Designing a nanobody against orotidine 5'-phosphate decarboxylase

The target was a bacterial orotidine 5'-phosphate decarboxylase: MTNPVIVALDVPSAEEARALVARLRPVVSFFKVGLELYAAAGMPFVRELVAQGSDVFLDLKFYDIPETVKRAVRQAAASGARFLTVHGSGPVMRAAVEGRESAPLRLLGVTVLTSFDEEDLRDLGYPCRPEDLVELRVRKAREAGLDGIVCSPLEVARVRRLAGPALTLVTPGVRSAGAASADQKRIATPAEALRAGADYIVVGRQITRAADPAAQAVRLLEEVARARRVMPDPAL

The starting nanobody, numbered sequentially along its chain, was: QVQLVESGGGLVQAEGSLRLSCLVSGDYSPKAWMGWYRQAPGKQREFVARIIYKGDIVYADSVRGRFTISKDNSKKTLYLQMGSLQPEDTAVYYCRLDDRREYWGQGTQVTVSS

The predicted pose of the binder on its target:
């Protein structure tokens, strides 16, 4: 049974990330490397995690002209990362698939950045609602042959319906009930996200800023196991 | 579809050796990653070794120098040669194949007695 928990290494240095990984690996072995850590530590750190047997979600949201994305994805495929995010249009997504070829790297389309609302879309010049853009991008990701979607927890049920059962859904913005957090507007509990159709959940500060990250990760896994036991079984 | 069947587990004394096999059936990409994982009682499944695209081999630190992963493409079989076995190597060993989908075998028990 696949462990759905990905821990976000949203820290400013490889040293801090190594310390977290060392504490967490007995419990969790799937980590997200985003823009901050990648800018600080680069592909060498991604390869280091892979060399230690971790799975890596490389959350860089590649977006450029198609040929550039194709070449960049080829490099990501060689790194050993398991997931990579791609942003943008159908042509960009198709180029990402070309660059990945038959490598096992899974390409995840970004629908709308999880912090964006209608005002943000208008600021970018988009004449549509967030829901409309999400729908369009899910369709374009399917048509291009991407492997999955990254979406907010508030969108998961709709995205699952649009994407069907075959696409992997990865949902950031997930935190246990009662966990301290001041700033996130679009959050859900692990149970809510999994029930809505997420295959993977991304958890950040609840784990990485805990006094004992490993103990908090254990509690999270127990919460996930409980949520999975009470979920309706769609098949058997 | 792709199916994986492990064999070769059993009971062995400390410092002993075992060779695990994983027979793969079905069609998969020649670029697929293949590897071994293990799960001790009460612990999470952990990485042991894998062969990734272009044949690069990665080992967990705990087994480097003692275990050897290899594959025979003509027999569609992945191997794990385990030497210098210790009680802490006791686990269920799983074969994994990544071909844009994740495939797992059912596992084979390895028990190392002191």
């Amino acid at each position: 049974m696949t462990n759905p928990v990905i821990v976000a290494l949203d820290v400013p240095s490889a040293e801090e990330a190594r310390a977290l990984v060392a504490r967490l690996r007995p419990v969790v072995s799937f980590f997200k490397v985003g823009l901050e850590l990648y800018a600080a530590a680069g592909m060498p750190f991604v390869r280091e995690l892979v060399a230690q047997g971790s799975d890596v979600f490389l959350d860089l949201k590649f977006y450029d002209i198609p040929e550039t994305v194709k070449r960049a994805v080829r490099q990501a495929a060689a790194s050993g990362a398991r997931f990579l995010t791609v942003h943008g249009s159908g042509p960009v997504m198709r180029a990402a698939v070309e660059g990945r070829e038959s490598a096992p790297l899974r390409l995840l389309g970004v629908t709308v950045l999880t912090s964006f609302d209608e005002e943000d879309l208008r600021d970018l010049g988009y004449p549509c609602r967030p829901e409309d853009l999400v729908e369009l991008r899910v369709r374009k990701a399917r048509e291009a042959g991407l492997d999955g979607i990254v979406c907010s927890p508030l969108e998961v049920a709709r995205v699952r319906r649009l994407a069907g059962p075959a696409l992997t859904l990865v949902t950031p913005g997930v935190r246990s009930a009662g966990a301290a957090s001041a700033d996130q507007k679009r959050i859900a509990t692990p149970a809510e996200a999994l029930r809505a159709g997420a295959d993977y959940i991304v958890v950040g500060r609840q784990i990485t800023r805990a006094a004992d990250p490993a103990a908090q990760a254990v509690r999270l896994l127990e919460e996930v196991a409980r949520a999975r036991r009470v979920m309706p079984d769609p098949a058997l | 579809q792709v199916q994986l069947v492990e064999s070769g587990g059993g009971l062995v004394q400390a410092e002993g050796s075992l060779r695990l096999s994983c027979l793969v059936s079905g069609d998969y990409s020649p670029k697929a990653w293949m590897g071994w994982y293990r799960q001790a009682p009460g612990k999470q499944r952990e990485f042991v070794a894998r062969i990734i695209y272009k044949g690069d081999i990665v080992y967990a630190d705990s087994v480097r120098g003692r275990f050897t992963i290899s594959k025979d493409n003509s027999k569609k079989t992945l191997y794990l040669q385990m030497g210098s076995l210790q009680p802490e190597d006791t686990a269920v060993y799983y074969c994994r194949l990544d071909d844009r989908r994740e495939y797992w075998g059912q596992g084979t028990q390895v028990t190392v007695s002191s």

All structures, and all gains or losses in binding, were computed rather than measured.

The first mutant, R100P in the binder's CDR3, was predicted to impair binding severely. The arginine had rested against target P104 and the target's own R100, despite their like charges, while its backbone hydrogen-bonded to target R106. With proline, no reliable complex emerged. Proline lacks both a long side chain and a backbone NH, and either loss could have mattered.

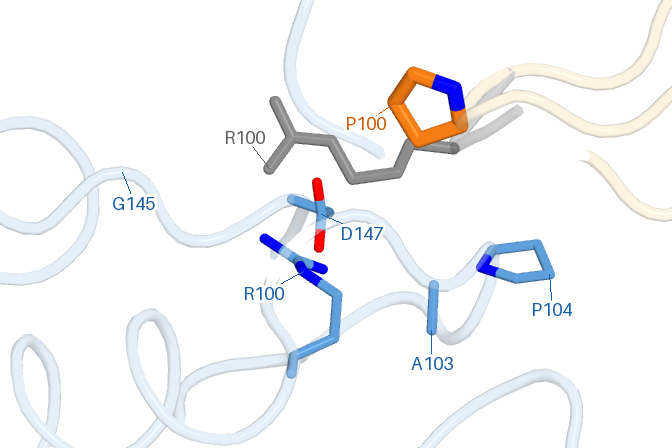
R100P laid onto the earlier pose, with the old side chain gray, the new one orange and target residues, including R100 and P104, blue. In every panel, a dashed line is a polar contact in that particular model; the text follows the consensus of the predictions, so the two can differ.

R100D, at the same position, was also predicted to impair binding sharply. The binder could not be placed with confidence. Although a negative charge might seem to suit target R100, aspartate was probably too short to reproduce arginine's packing.

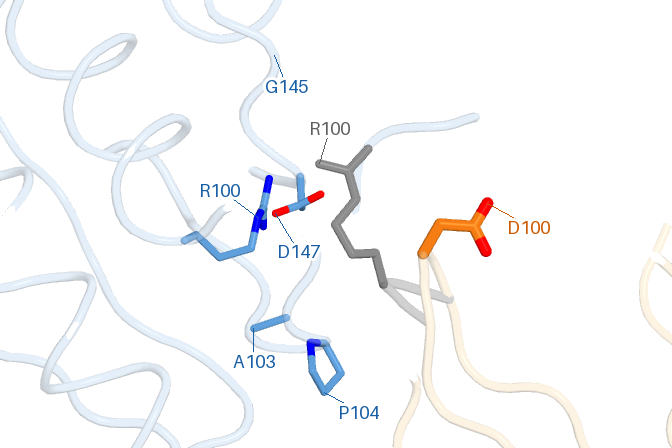
R100D laid onto the earlier pose, near target R100, P104 and D147.

In CDR1, W33N was predicted to improve binding, and this mutant became the parent sequence. Tryptophan had lain against target G80 and P104, whereas asparagine kept only P104. Binder Y53 gained contact with target A77 and A103, and binder R50 with target G53, although binder S29 lost its hydrogen bond to the backbone of target S102. Removing the bulky ring may have let CDR2 settle closer.

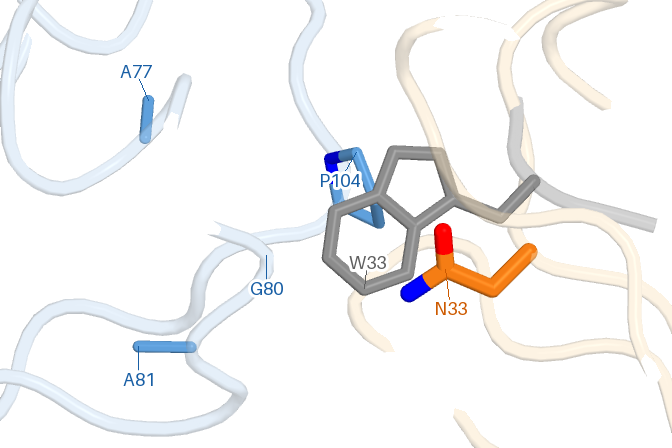
W33N beside target A77, G80 and P104.

Back in CDR3, R100E was predicted to impair binding greatly. In the parent sequence, arginine lay along target R100, P104 and R106, but glutamate gave no dependable binding arrangement. A longer acid thus fared like the shorter one, perhaps because nearby target D147 disfavored negative charge.

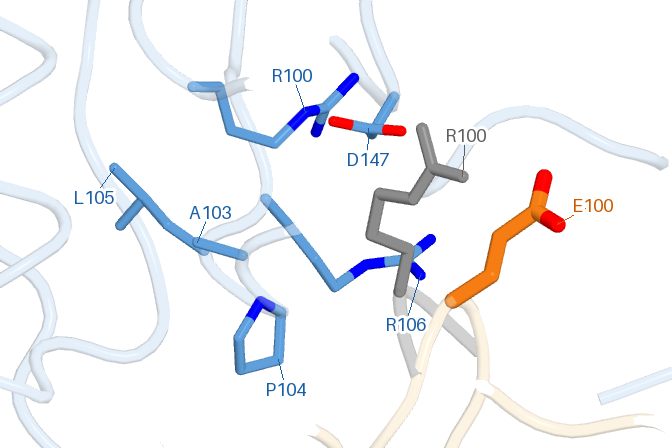
R100E among target R100, P104, R106 and D147.

The CDR2 replacement V58R was predicted to impair binding. Valine had touched A51 and Q52 on a target helix. Arginine kept only A51, the binder shifted, and binder R100 lost its packing against target R106. The long, charged side chain may have been hard to accommodate beside the helix.

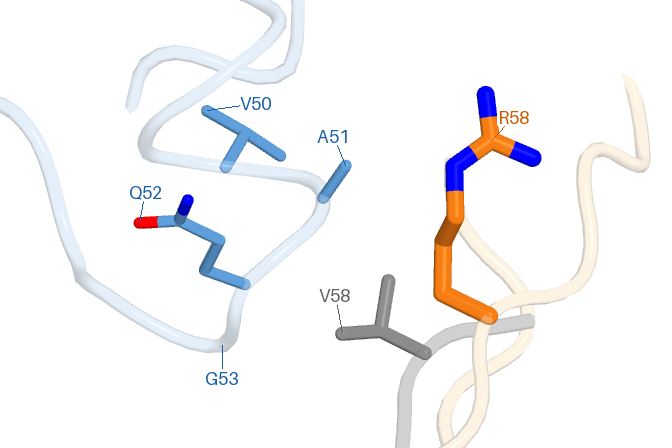
V58R next to target A51 and Q52.

R50T, also in CDR2, was predicted to impair binding severely. Arginine had hydrogen-bonded to the backbone of target V50 and S54, leaned on G53 and formed a salt bridge with D55. The mutant had no convincing docked position, presumably because threonine offered neither the reach nor the charge for that network.

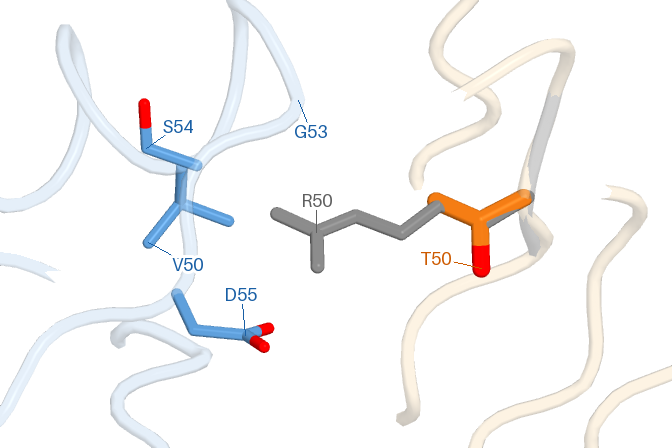
R50T laid onto the earlier pose, with target V50, G53, S54 and D55.

Removing a CDR3 side chain with R100G was predicted to impair binding. Arginine's packing and backbone hydrogen bond gave way to a faint touch on target R106. The penalty was smaller than with proline or the acids, suggesting that those had added problems beyond the loss of arginine.

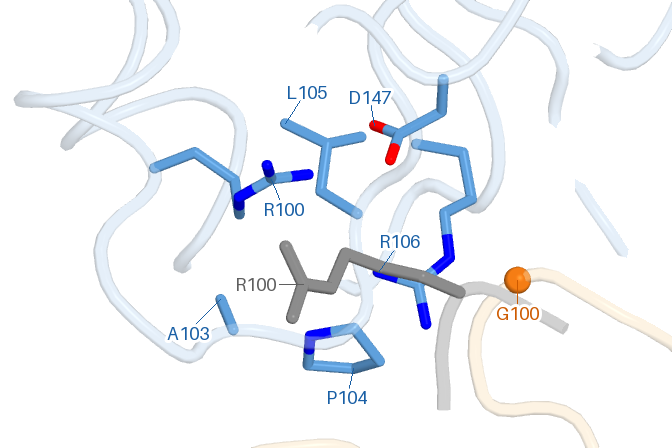
R100G near target R100, P104 and R106.

Nearby in CDR3, D98F was predicted to impair binding greatly. Aspartate had formed a salt bridge with target R82, and with phenylalanine the binder's placement became uncertain. A large, uncharged ring was probably a poor match for this charged patch.

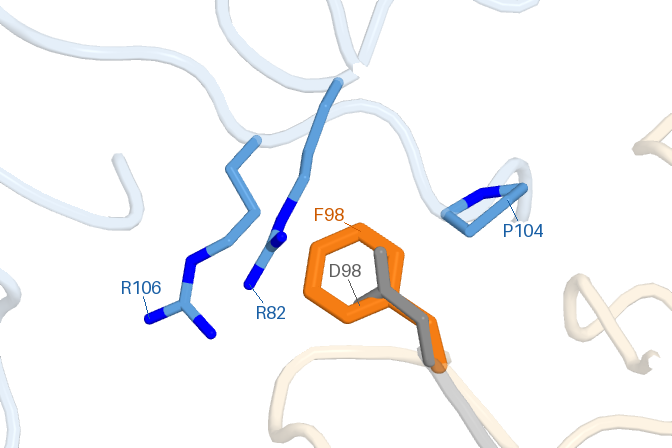
D98F with target R82, P104 and R106.

The CDR2 mutant Y53R was predicted to impair binding sharply. Tyrosine had covered target A77, A78, A103 and P104, and arginine yielded no trustworthy complex. These nonpolar side chains likely offered little to compensate for burying a charge.

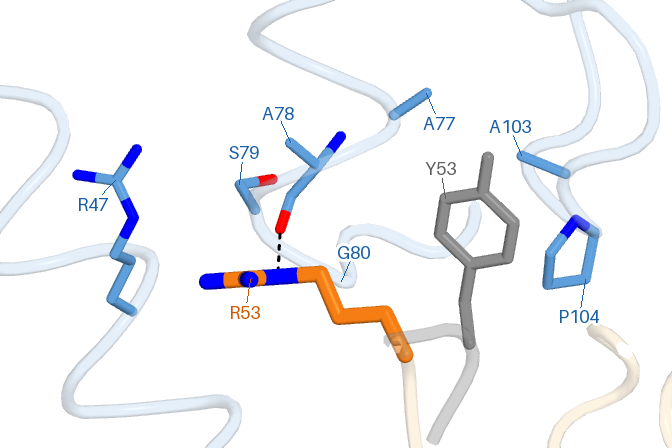
Y53R among target A77, A78, A103 and P104.

Y53H, which put a smaller ring there, was predicted to impair binding too, though less drastically. Histidine retained only target P104, and binder R100 stopped packing against target R106. Its more polar ring may have suited the alanine-rich surface poorly.

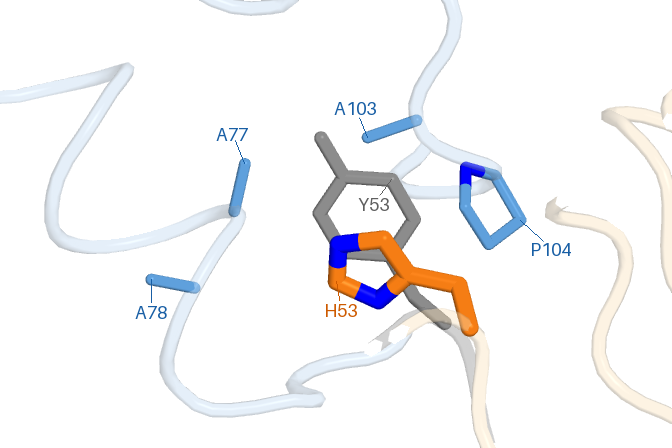
Y53H beside target A77, A78, A103 and P104.

With Y53V, binding was predicted to stay about the same, and the parent sequence kept tyrosine. Valine only grazed target A77, A78 and G80, and binder R100 again lost its packing against target R106. The contacts did not explain this tolerance, but nonpolar character may have mattered more here than coverage.

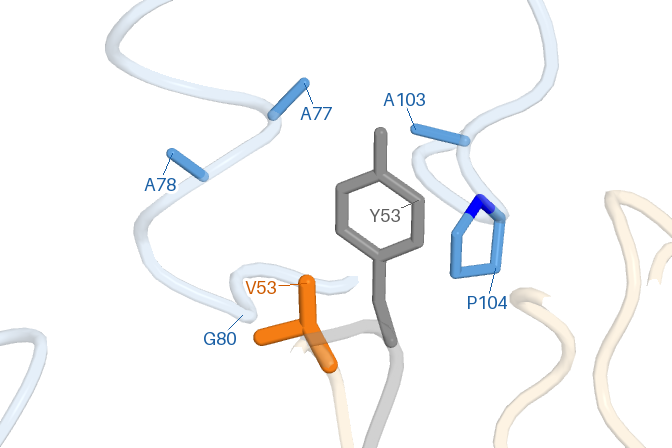
Y53V near target A77, A78 and G80.

Elsewhere in CDR2, V58T was predicted to improve binding, and it joined W33N in the parent sequence. Threonine kept valine's contact with target A51 and gave up Q52, which the binder's framework residue F47 picked up. Arginine at this position had also kept only A51, so threonine's advantage plausibly lay in being valine-sized while adding some polarity.

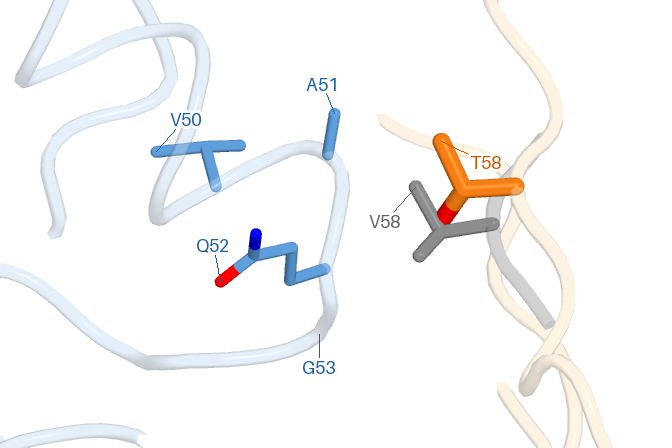
V58T alongside target A51, Q52 and G53.

The CDR3 replacement D98E was predicted to impair binding. Aspartate by now formed salt bridges with target R82 and R106. Glutamate preserved these and pressed against R82, but it also came close to the negatively charged target D55, while binder R100 lost its packing against target R106. The extra length apparently cost more than it gained.

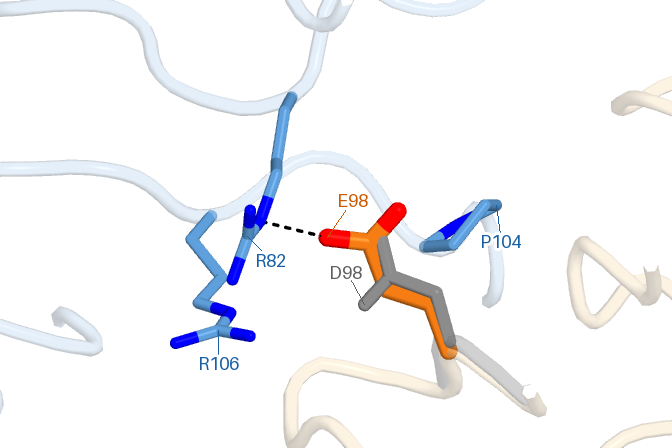
D98E next to target R82 and R106.

D98L was likewise predicted to impair binding. Leucine rested against target R82 but could form no salt bridges. Binder R100 gained a salt bridge with target D147 while losing its packing on target R106, and binder N33 lost contact with target P104. Together, the replacements at position 98 suggested a need for both negative charge and short reach.

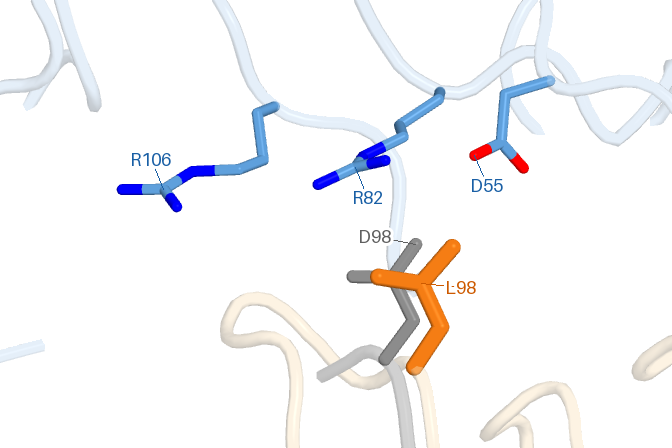
D98L with target D55, R82 and R106.

Farther along CDR3, the charge reversal E102K was predicted to impair binding severely. Glutamate had hydrogen-bonded to target T2 and paired with target R82, despite lying near target D55. No reliable complex was found with lysine, which probably turned the attraction to R82 into repulsion.

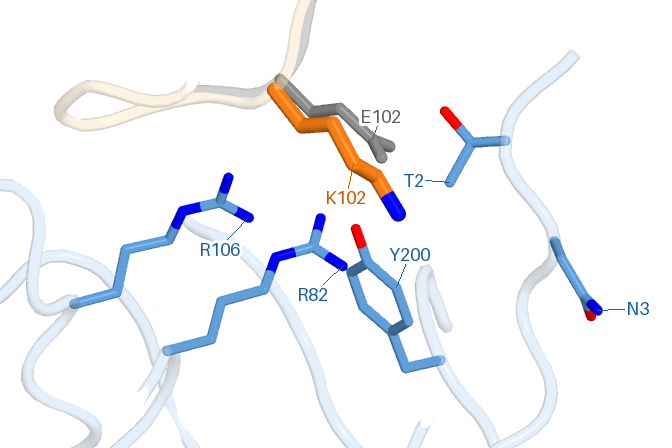
E102K laid onto the earlier pose, near target T2, R82 and R106.

In CDR1, the charge reversal K31D was predicted to improve binding greatly, and it was carried forward. Lysine had hydrogen-bonded to target S102, and aspartate both hydrogen-bonded to that residue and nestled against it. Binder R100 also gained a hydrogen bond to the backbone of target A103. The shorter side chain may have allowed a closer fit to this target loop, though these modest changes did not fully explain so large a gain.

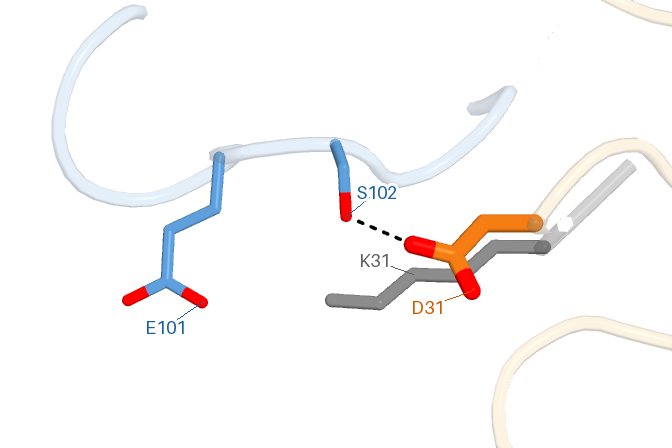
K31D beside target E101 and S102.

The best design combined K31D, W33N and V58T, had a confidently modelled interface, and was predicted to bind far better than the starting nanobody: QVQLVESGGGLVQAEGSLRLSCLVSGDYSPDANMGWYRQAPGKQREFVARIIYKGDITYADSVRGRFTISKDNSKKTLYLQMGSLQPEDTAVYYCRLDDRREYWGQGTQVTVSS

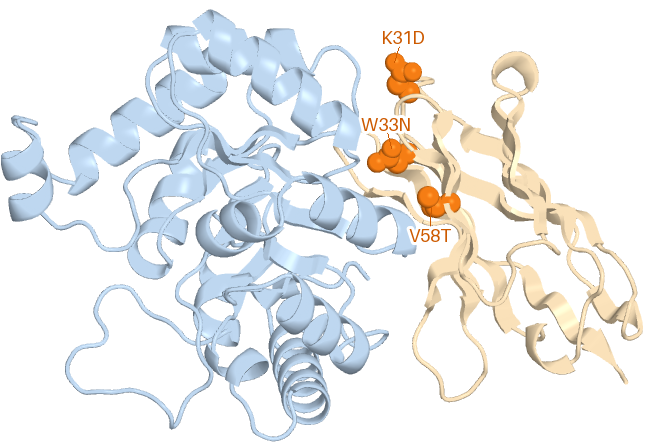
The final complex, with the target pale blue, the binder pale orange and the side chains from K31D, W33N and V58T as orange spheres.

Against this target, the predictions favored a binder that matched a patch of mixed charge. Binder R50 and R96 paired with target D55, with R50 also holding the neighboring target backbone. A short acid at binder position 98 bridged target R82 and R106, and binder E102 engaged target R82 and T2. Arginine was preferred at binder position 100, where it lay along the target stretch from R100 to R106 and hydrogen-bonded to its backbone.

Around those anchors, the predictions favored compact polar side chains: aspartate at binder position 31 against target S102, asparagine at 33 against target P104, and threonine at 58 against target A51. Binder position 53, facing alanines and a proline, did about equally well with tyrosine or valine, and worse with histidine or arginine. The predictions argued against bulk at 33 or 58, shortening the arginines at 50 or 100, lengthening or neutralizing the acid at 98, and placing a positive charge at 102.